# Design review: a minibinder for Geotalea gp19

The starting design is an 86-residue minibinder that sets two helices and a strand against a putative phage tail tube protein, gp19, from Geotalea. All structures and outcomes here are computed predictions; none is measured.

Target sequence, possibly a single domain: MDGEMPFPQFRYLVESHGIFAGFSQVTLDQEDLSLHDREKLKLQTANLVLSSGMLTFGTDLYKWLCSVKPQTIERRTISITLHNDTHQKIAAWQVSSAFPVKVRGLQLKSSGHEVVIELIEVEHRGIELIEQL

Starting design: SKKKKEEEEEKARRGYYMLMKILASFFEELAKAESEEEAEAVLEKYKKKLKKFEEEVNKKGAFSADVEIDLSLEDLKKLKKFLKQQ

The two are predicted to dock like this:
């Protein structure tokens, strides 16, 4: 239906349970995620850091927020894709059992349609490189 | 130890849940506001709740937050209109 990339101005697209966010930077152990090959990823236990990001505040996010319960706050799989300057996917990762442990600079911005995120730090139980061109 | 790691995970989960719940409550109360003055009061109430929450959760260390509701009065009105349509 919609054939275009959400958040085309961001290098990284992050998705969890149907909510999309764009991030300019994704790092693991202070290095850009894209610099980690499969062997290096297997050895990494550092938290994943998502920086300079944005997501759209709309019906899906609102409904999710209103449905949050203690028992539904659980670890989740996160999908991450990296895009080139022509918005083509060039790499993809899957982050297992992710859980946010730090949120900085989360701001609801003008018109009420944008949520701006300075940084989210995520604990996880593994990152797998799914695709690389 | 495993027990200490599980305690830290539980604290982080509670902190994350509380943040999400505070944000949800803000939107729910804003949607119910019947006047511009009520909407402004809701905004100020939740700015204070976030500040207090951040002080408490950051002290515990397992979850940290620095969250801001940065809305002009004009944007607050637009957000309220959107929320009422949900």

The binder's first helix runs from a salt bridge with target Arg75, past target Ile73 and Phe99, to a hydrophobic patch formed by target Phe57, Tyr62, Leu65 and Leu108. Its strand pairs with the target backbone between Val101 and Leu106. Its third helix also lies on the hydrophobic patch and reaches target Ser111. Each trial edits the working design, meaning the best so far, and is compared with it.

## The first helix beside target Val68

Trial 1 combines Y17M and V67S, giving a far poorer predicted binder. Binder Tyr17 rests against target Val68, Lys69, Pro70 and Ile73, whereas methionine only grazes this loop. Binder Ser67 keeps valine's contact with target Leu106. Losing the broad aromatic ring is a plausible cause, although the more polar strand residue may contribute.

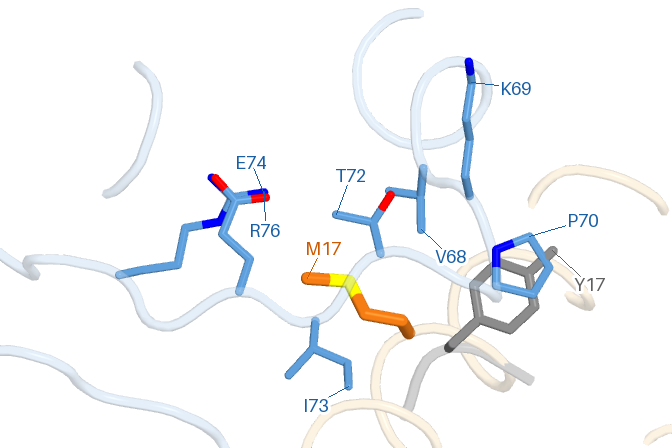
Y17M beside target Val68, Lys69, Pro70 and Ile73, with the old side chain gray, the new one orange and target residues blue. The close-ups each come from a single predicted structure, whose polar contacts are dashed; the discussion ignores those that don't recur across predictions.

Trial 2, K21S, comes out far behind in the prediction. Binder Lys21 just brushes target Val68, and serine makes no lasting contact. Elsewhere, packing is lost between binder Glu28 and target Cys66, and between binder Phe82 and target Phe57. The small local change does not explain so large a drop.

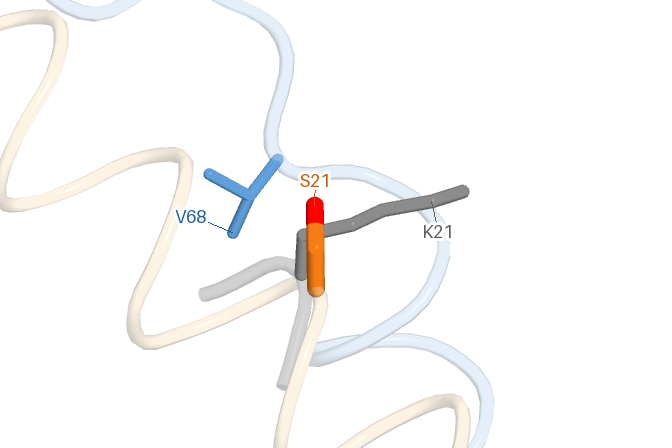
K21S with target Val68.

## The third helix near target Ser111

Trial 3 makes K78R and is about level by the score. Arginine retains lysine's packing against target Ser111 and adds a hydrogen bond to it. That bond may simply replace one with water, for little net gain.

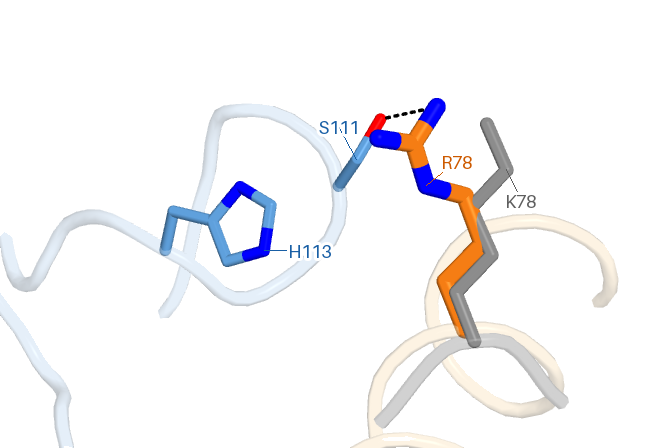
K78R near target Ser111 and His113.

In trial 4, L79M is expected to leave affinity much the same. Methionine touches target Phe57 and Gly112, as leucine does, and also reaches target Leu108. Either hydrophobic side chain appears to fill the space adequately. The starting sequence remains the working design.

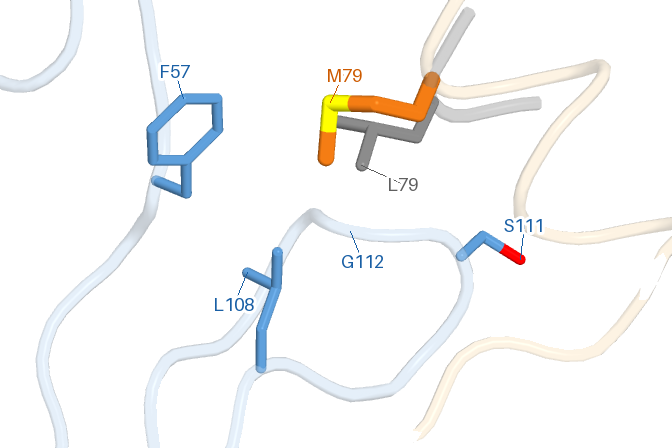
L79M among target Phe57, Leu108, Ser111 and Gly112.

## The first helix from target Leu65 to Phe99

Trial 5 introduces A24F, which is inferior by the score. Binder Ala24 sits against target Leu65, and phenylalanine extends that contact to target Cys66. However, binder Tyr16 and Tyr17 both lose their packing on target Ile73, suggesting that bulk at this close approach displaces the helix.

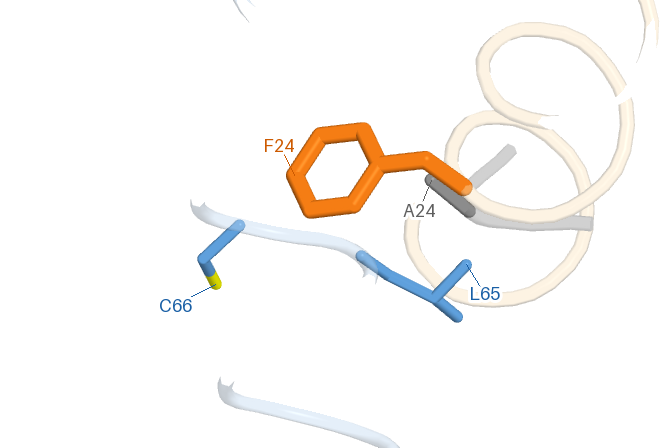
A24F against target Leu65 and Cys66.

Trial 6 pairs Y16L with K21E and comes out about even in the prediction, so neither is kept. Binder Leu16 preserves tyrosine's contacts with target Ile73, Phe99 and Pro100, while binder Glu21 gives up the faint contact with target Val68. Apparently neither a ring at position 16 nor a positive charge at 21 is essential.

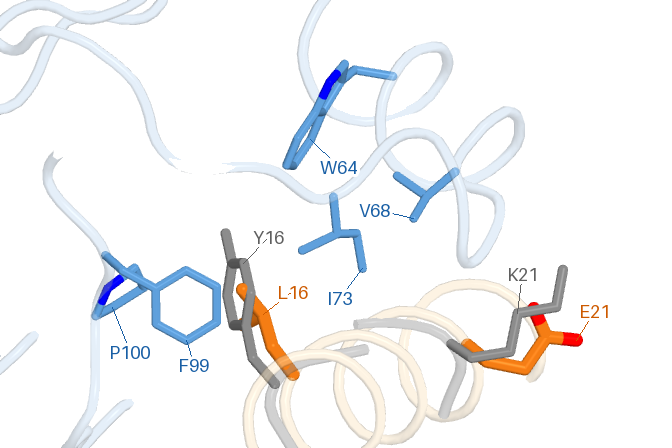
Y16L and K21E with target Val68, Ile73, Phe99 and Pro100.

Trial 7, with Y16R, Y17D and L23F, is expected to reduce affinity sharply. The binder can no longer be placed reliably, so there are no new contacts to interpret. Putting charges where two tyrosines cover largely nonpolar surface is a likely cause. Added bulk at binder position 23, where leucine has no stable target contact, could also matter.

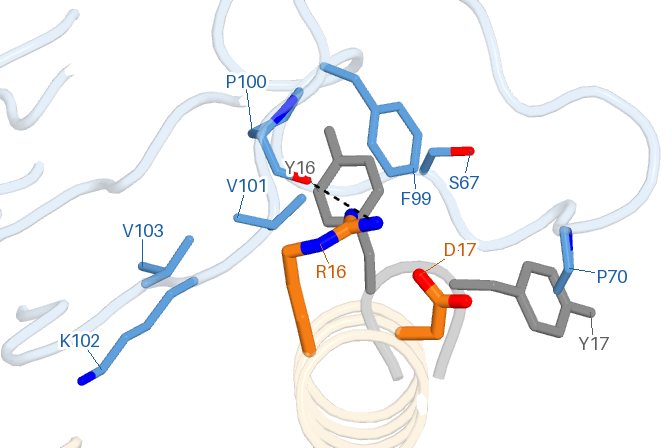
Y16R and Y17D with target Pro70, Phe99, Pro100 and Val103.

Y16F and F27K together make trial 8 a much poorer predicted binder, again with no dependable binding arrangement. The first edit removes only a hydroxyl. The second replaces a ring nestled among target Phe57, Tyr62, Leu65 and Leu108 with a charge that is costly to bury, making it the likelier culprit.

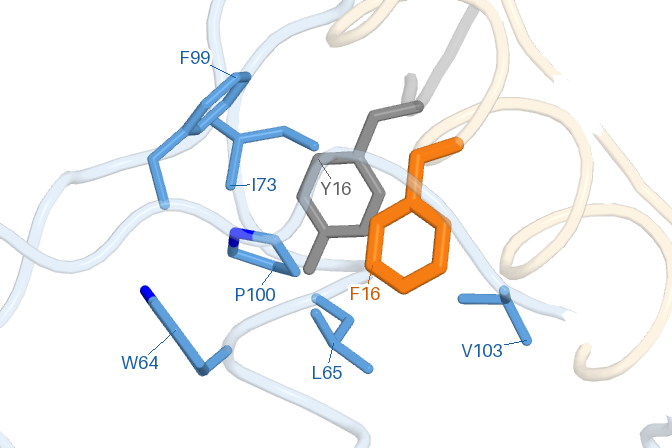
Y16F with target Trp64, Ile73, Phe99 and Pro100.

Trial 9 makes R13M and comes out ahead in the prediction. Methionine keeps arginine's contacts with target Ile73 and Phe99 and adds target Glu74, while binder Ala12 settles against target Phe99. A flexible, uncharged chain probably suits this spot, which is partly hydrophobic and lies near positively charged target Arg75. R13M enters the working design.

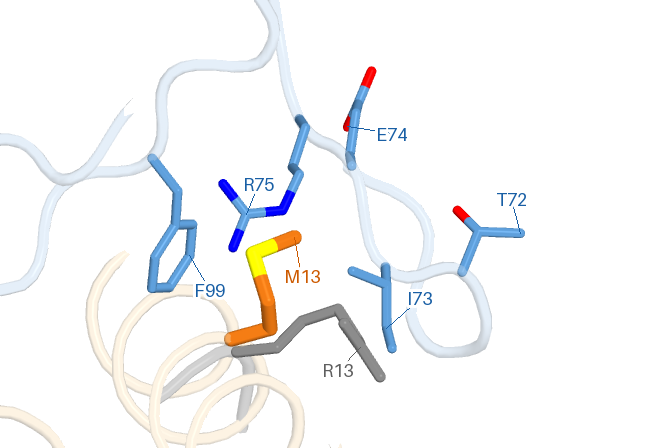
R13M beside target Ile73, Glu74, Arg75 and Phe99.

## The second helix, behind the interface

Trial 10, A39L, is far inferior by the score. Neither alanine nor leucine at this binder position holds a contact with the target. Even so, binder Phe27 loses target Leu108, and binder Asp75 loses its hydrogen bonding to target Ser111. The larger side chain may disturb how the binder's helices fit together, shifting the interface indirectly.

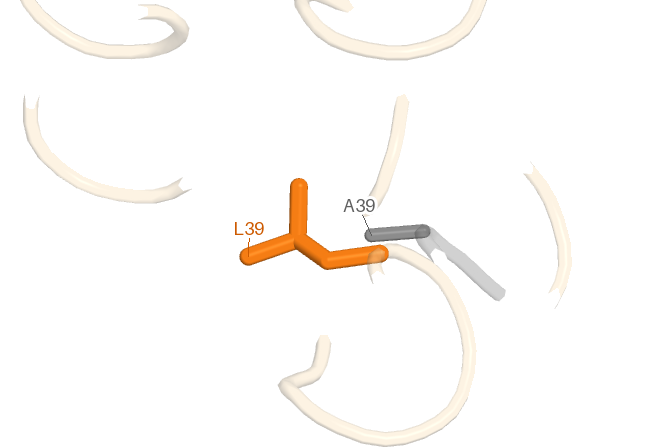
A39L, with no target residue close enough to be drawn.

## The first helix and the paired strand

Trial 11 brings together E9D, F27L and E68K, and is expected to enhance affinity. Binder Asp9 keeps glutamate's salt bridges to target Arg75 and Arg125 and adds packing on target Phe99, while binder Lys5 gains a salt bridge to target Glu123. Binder Leu27 retains target Phe57 and Tyr62 but releases target Leu65 and Leu108, the latter now met by binder Leu79. Binder position 68 loses its backbone hydrogen bond to target Leu106. Better charge pairing may outweigh these losses, but no edit can be credited alone. All three are carried forward.

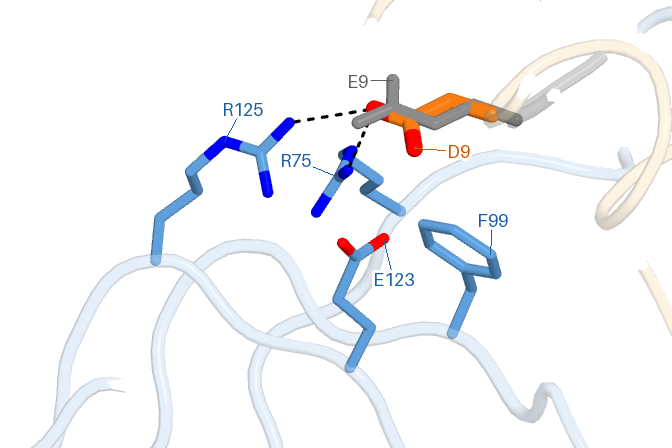
E9D among target Arg75, Phe99, Glu123 and Arg125.

Trial 12 applies M13L, Y17W and L19I and comes out far behind in the prediction. Each new binder residue gives something up: Leu13 loses target Glu74, Trp17 loses target Val68, and Ile19 loses target Val103. Since the edits broadly preserve chemical character, side-chain shape seems to matter along this face.

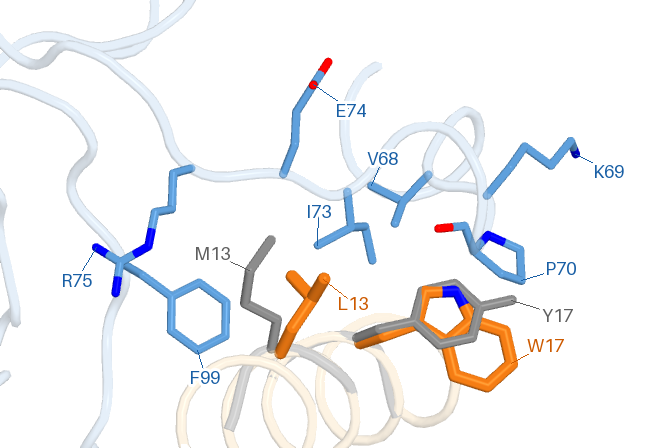
Y17W and M13L with target Val68, Pro70, Ile73, Glu74 and Phe99.

With Y16W, trial 13 is a roughly equivalent predicted binder. Binder Tyr16 lies on target Ile73 and Pro100, and tryptophan lies on target Pro100 and Val103. This looks like an even exchange of hydrophobic contacts, and the working design keeps tyrosine.

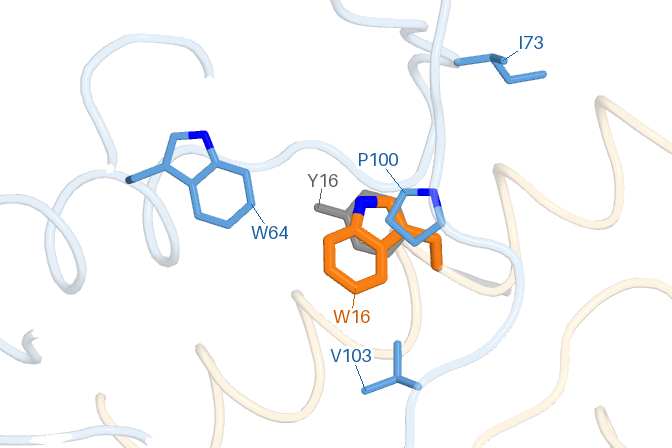
Y16W near target Trp64, Ile73, Pro100 and Val103.

Trial 14 combines Y17Q, A65L and D75E, which are expected to reduce affinity greatly. Binder Gln17 keeps target Pro70 and hydrogen bonds to the backbone of target Thr72, but loses tyrosine's packing on target Val68, Lys69 and Ile73. Binder Leu65 meets target Val103 more fully than alanine does, and binder Glu75 adds a hydrogen bond to the backbone of target Ser110. Those gains may fail to offset thinner coverage of the loop, though the edits are not separated.

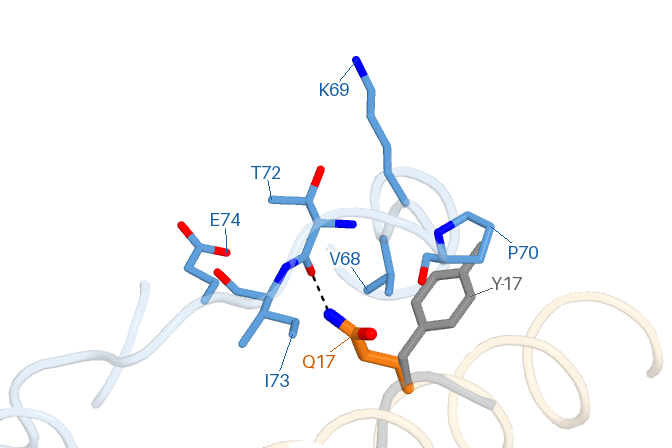
Y17Q beside target Val68, Lys69, Pro70, Thr72 and Ile73.

A12V and M13L leave trial 15 far inferior by the score. Binder Val12 adds target Val101 to alanine's contact with target Phe99, but binder Leu13 again loses target Glu74, and binder Asp9 comes off target Phe99. Branched leucine may lack methionine's reach, or valine may crowd the helix.

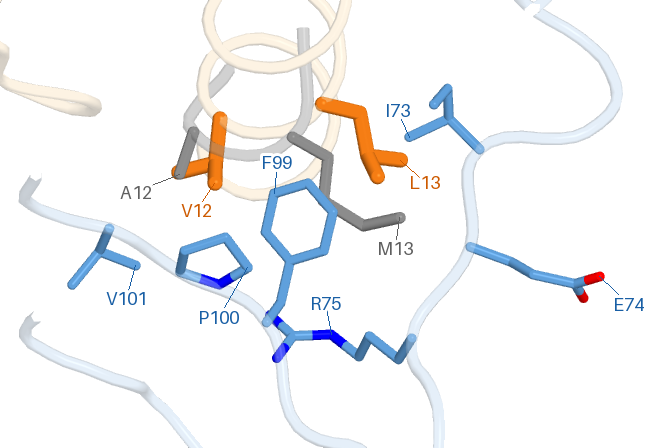
M13L and A12V with target Ile73, Glu74, Phe99 and Val101.

## The strand edge and the target Phe57 patch

Trial 16 makes D66E and L79H, yielding a far poorer predicted binder. Binder Glu66 preserves aspartate's backbone hydrogen bonds to target Val103 and Gly105 and its packing on target Arg104. Binder His79, however, trades leucine's contacts with target Phe57 and Leu108 for target Gly112, and binder Phe82 and Gln86 also lose contacts nearby. The polar ring is probably a poor match for this hydrophobic patch.

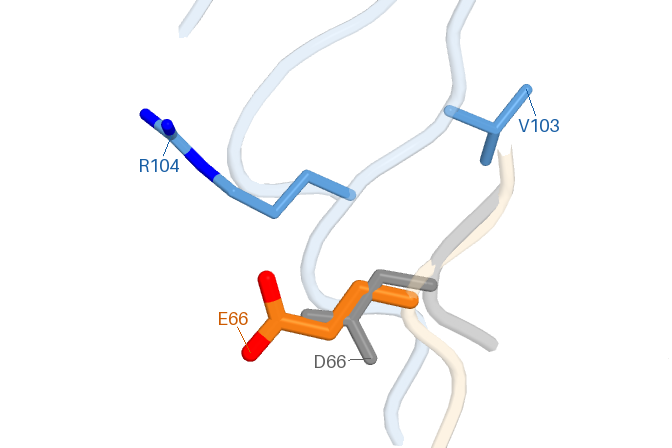
D66E next to target Val103 and Arg104.

## The first helix along target Cys66 to Arg75

In trial 17, the combination of D9N, L27M and E28R comes out behind in the prediction. Binder Asn9 still touches target Phe99 but forfeits the salt bridges to target Arg75 and Arg125. Binder Met27 keeps leucine's partners, and binder Arg28 turns a glancing contact with target Cys66 into packing and a hydrogen bond to its backbone. The missing negative charge at position 9 is the most plausible explanation.

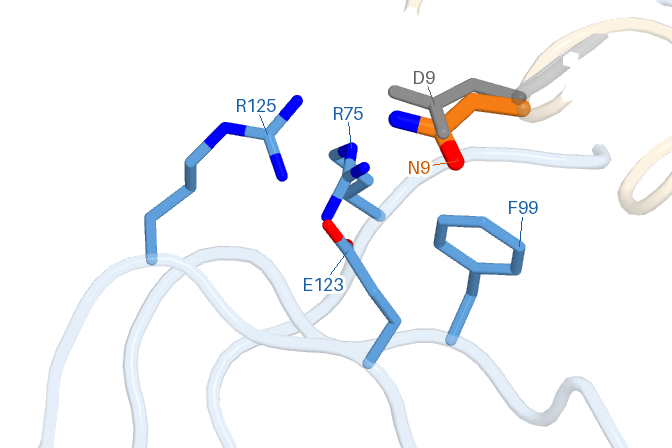
D9N among target Arg75, Phe99, Glu123 and Arg125.

Trial 18 pairs Y16W with K21S and is superior by the score. Binder Trp16 leaves target Ile73, keeps target Pro100, and gains target Val103 and Ile120. Binder Ser21 rests on target Pro70, where lysine only skims target Val68, and binder Tyr17 shifts toward target Thr72. Y16W alone is neutral, and K21S alone is strongly unfavorable in the starting design, so their effects appear to depend on context. Perhaps the small serine lets the target loop resettle as tryptophan moves in. Both edits join the working design.

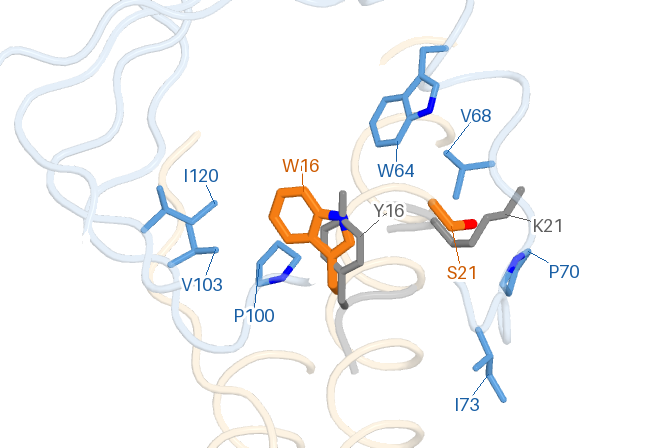
Y16W and K21S with target Val68, Pro70, Pro100, Val103 and Ile120.

## The interface as a whole

The best design is that of trial 18, carrying E9D, R13M, Y16W, K21S, F27L and E68K. It is a far better predicted binder than the start, and its interface is modelled with confidence.

Final design: SKKKKEEEDEKAMRGWYMLMSILASFLEELAKAESEEEAEAVLEKYKKKLKKFEEEVNKKGAFSADVKIDLSLEDLKKLKKFLKQQ

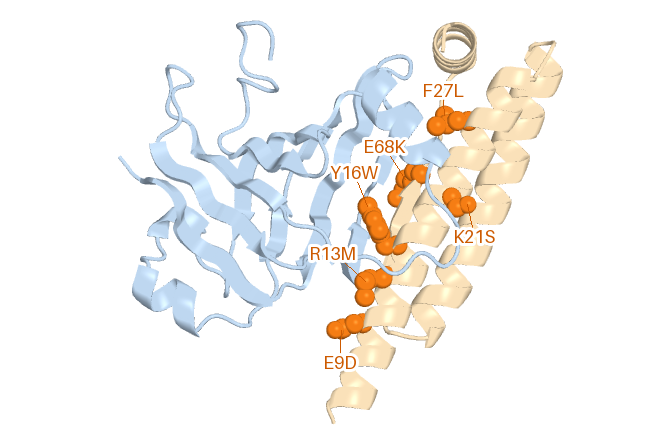
The final complex, with the target pale blue, the binder pale orange and side chains that differ from the start as orange spheres.

The predictions favor a largely hydrophobic first helix with complementary charges near its beginning: binder Asp9 facing target Arg75, and binder Lys5 facing target Glu123. Methionine at binder position 13, against target Ile73, Glu74 and Phe99, is the only improvement traced to a single edit. Binder position 16 accepts several large hydrophobic side chains, with tryptophan favored when paired with Ser21. Binder Tyr17 is worth keeping, since every replacement tried fares much worse, although always alongside other edits.

Around target Phe57, Tyr62, Leu65 and Leu108, the predictions favor a small residue at binder position 24, leucine or phenylalanine at 27, and leucine or methionine at 79. Binder Met20, Phe63, Phe82 and Leu83 supply further hydrophobic packing, though none is tested by an edit. The strand holds mainly through backbone hydrogen bonds from binder positions 64, 66 and 68.

The clearest things to avoid are added bulk at binder positions 24 and 39, and K21S by itself in the starting sequence. With less certainty, because the edits come in groups, the predictions also disfavor leucine at 13, loss of the acid at 9, and charged or polar replacements at 16, 17, 27 and 79.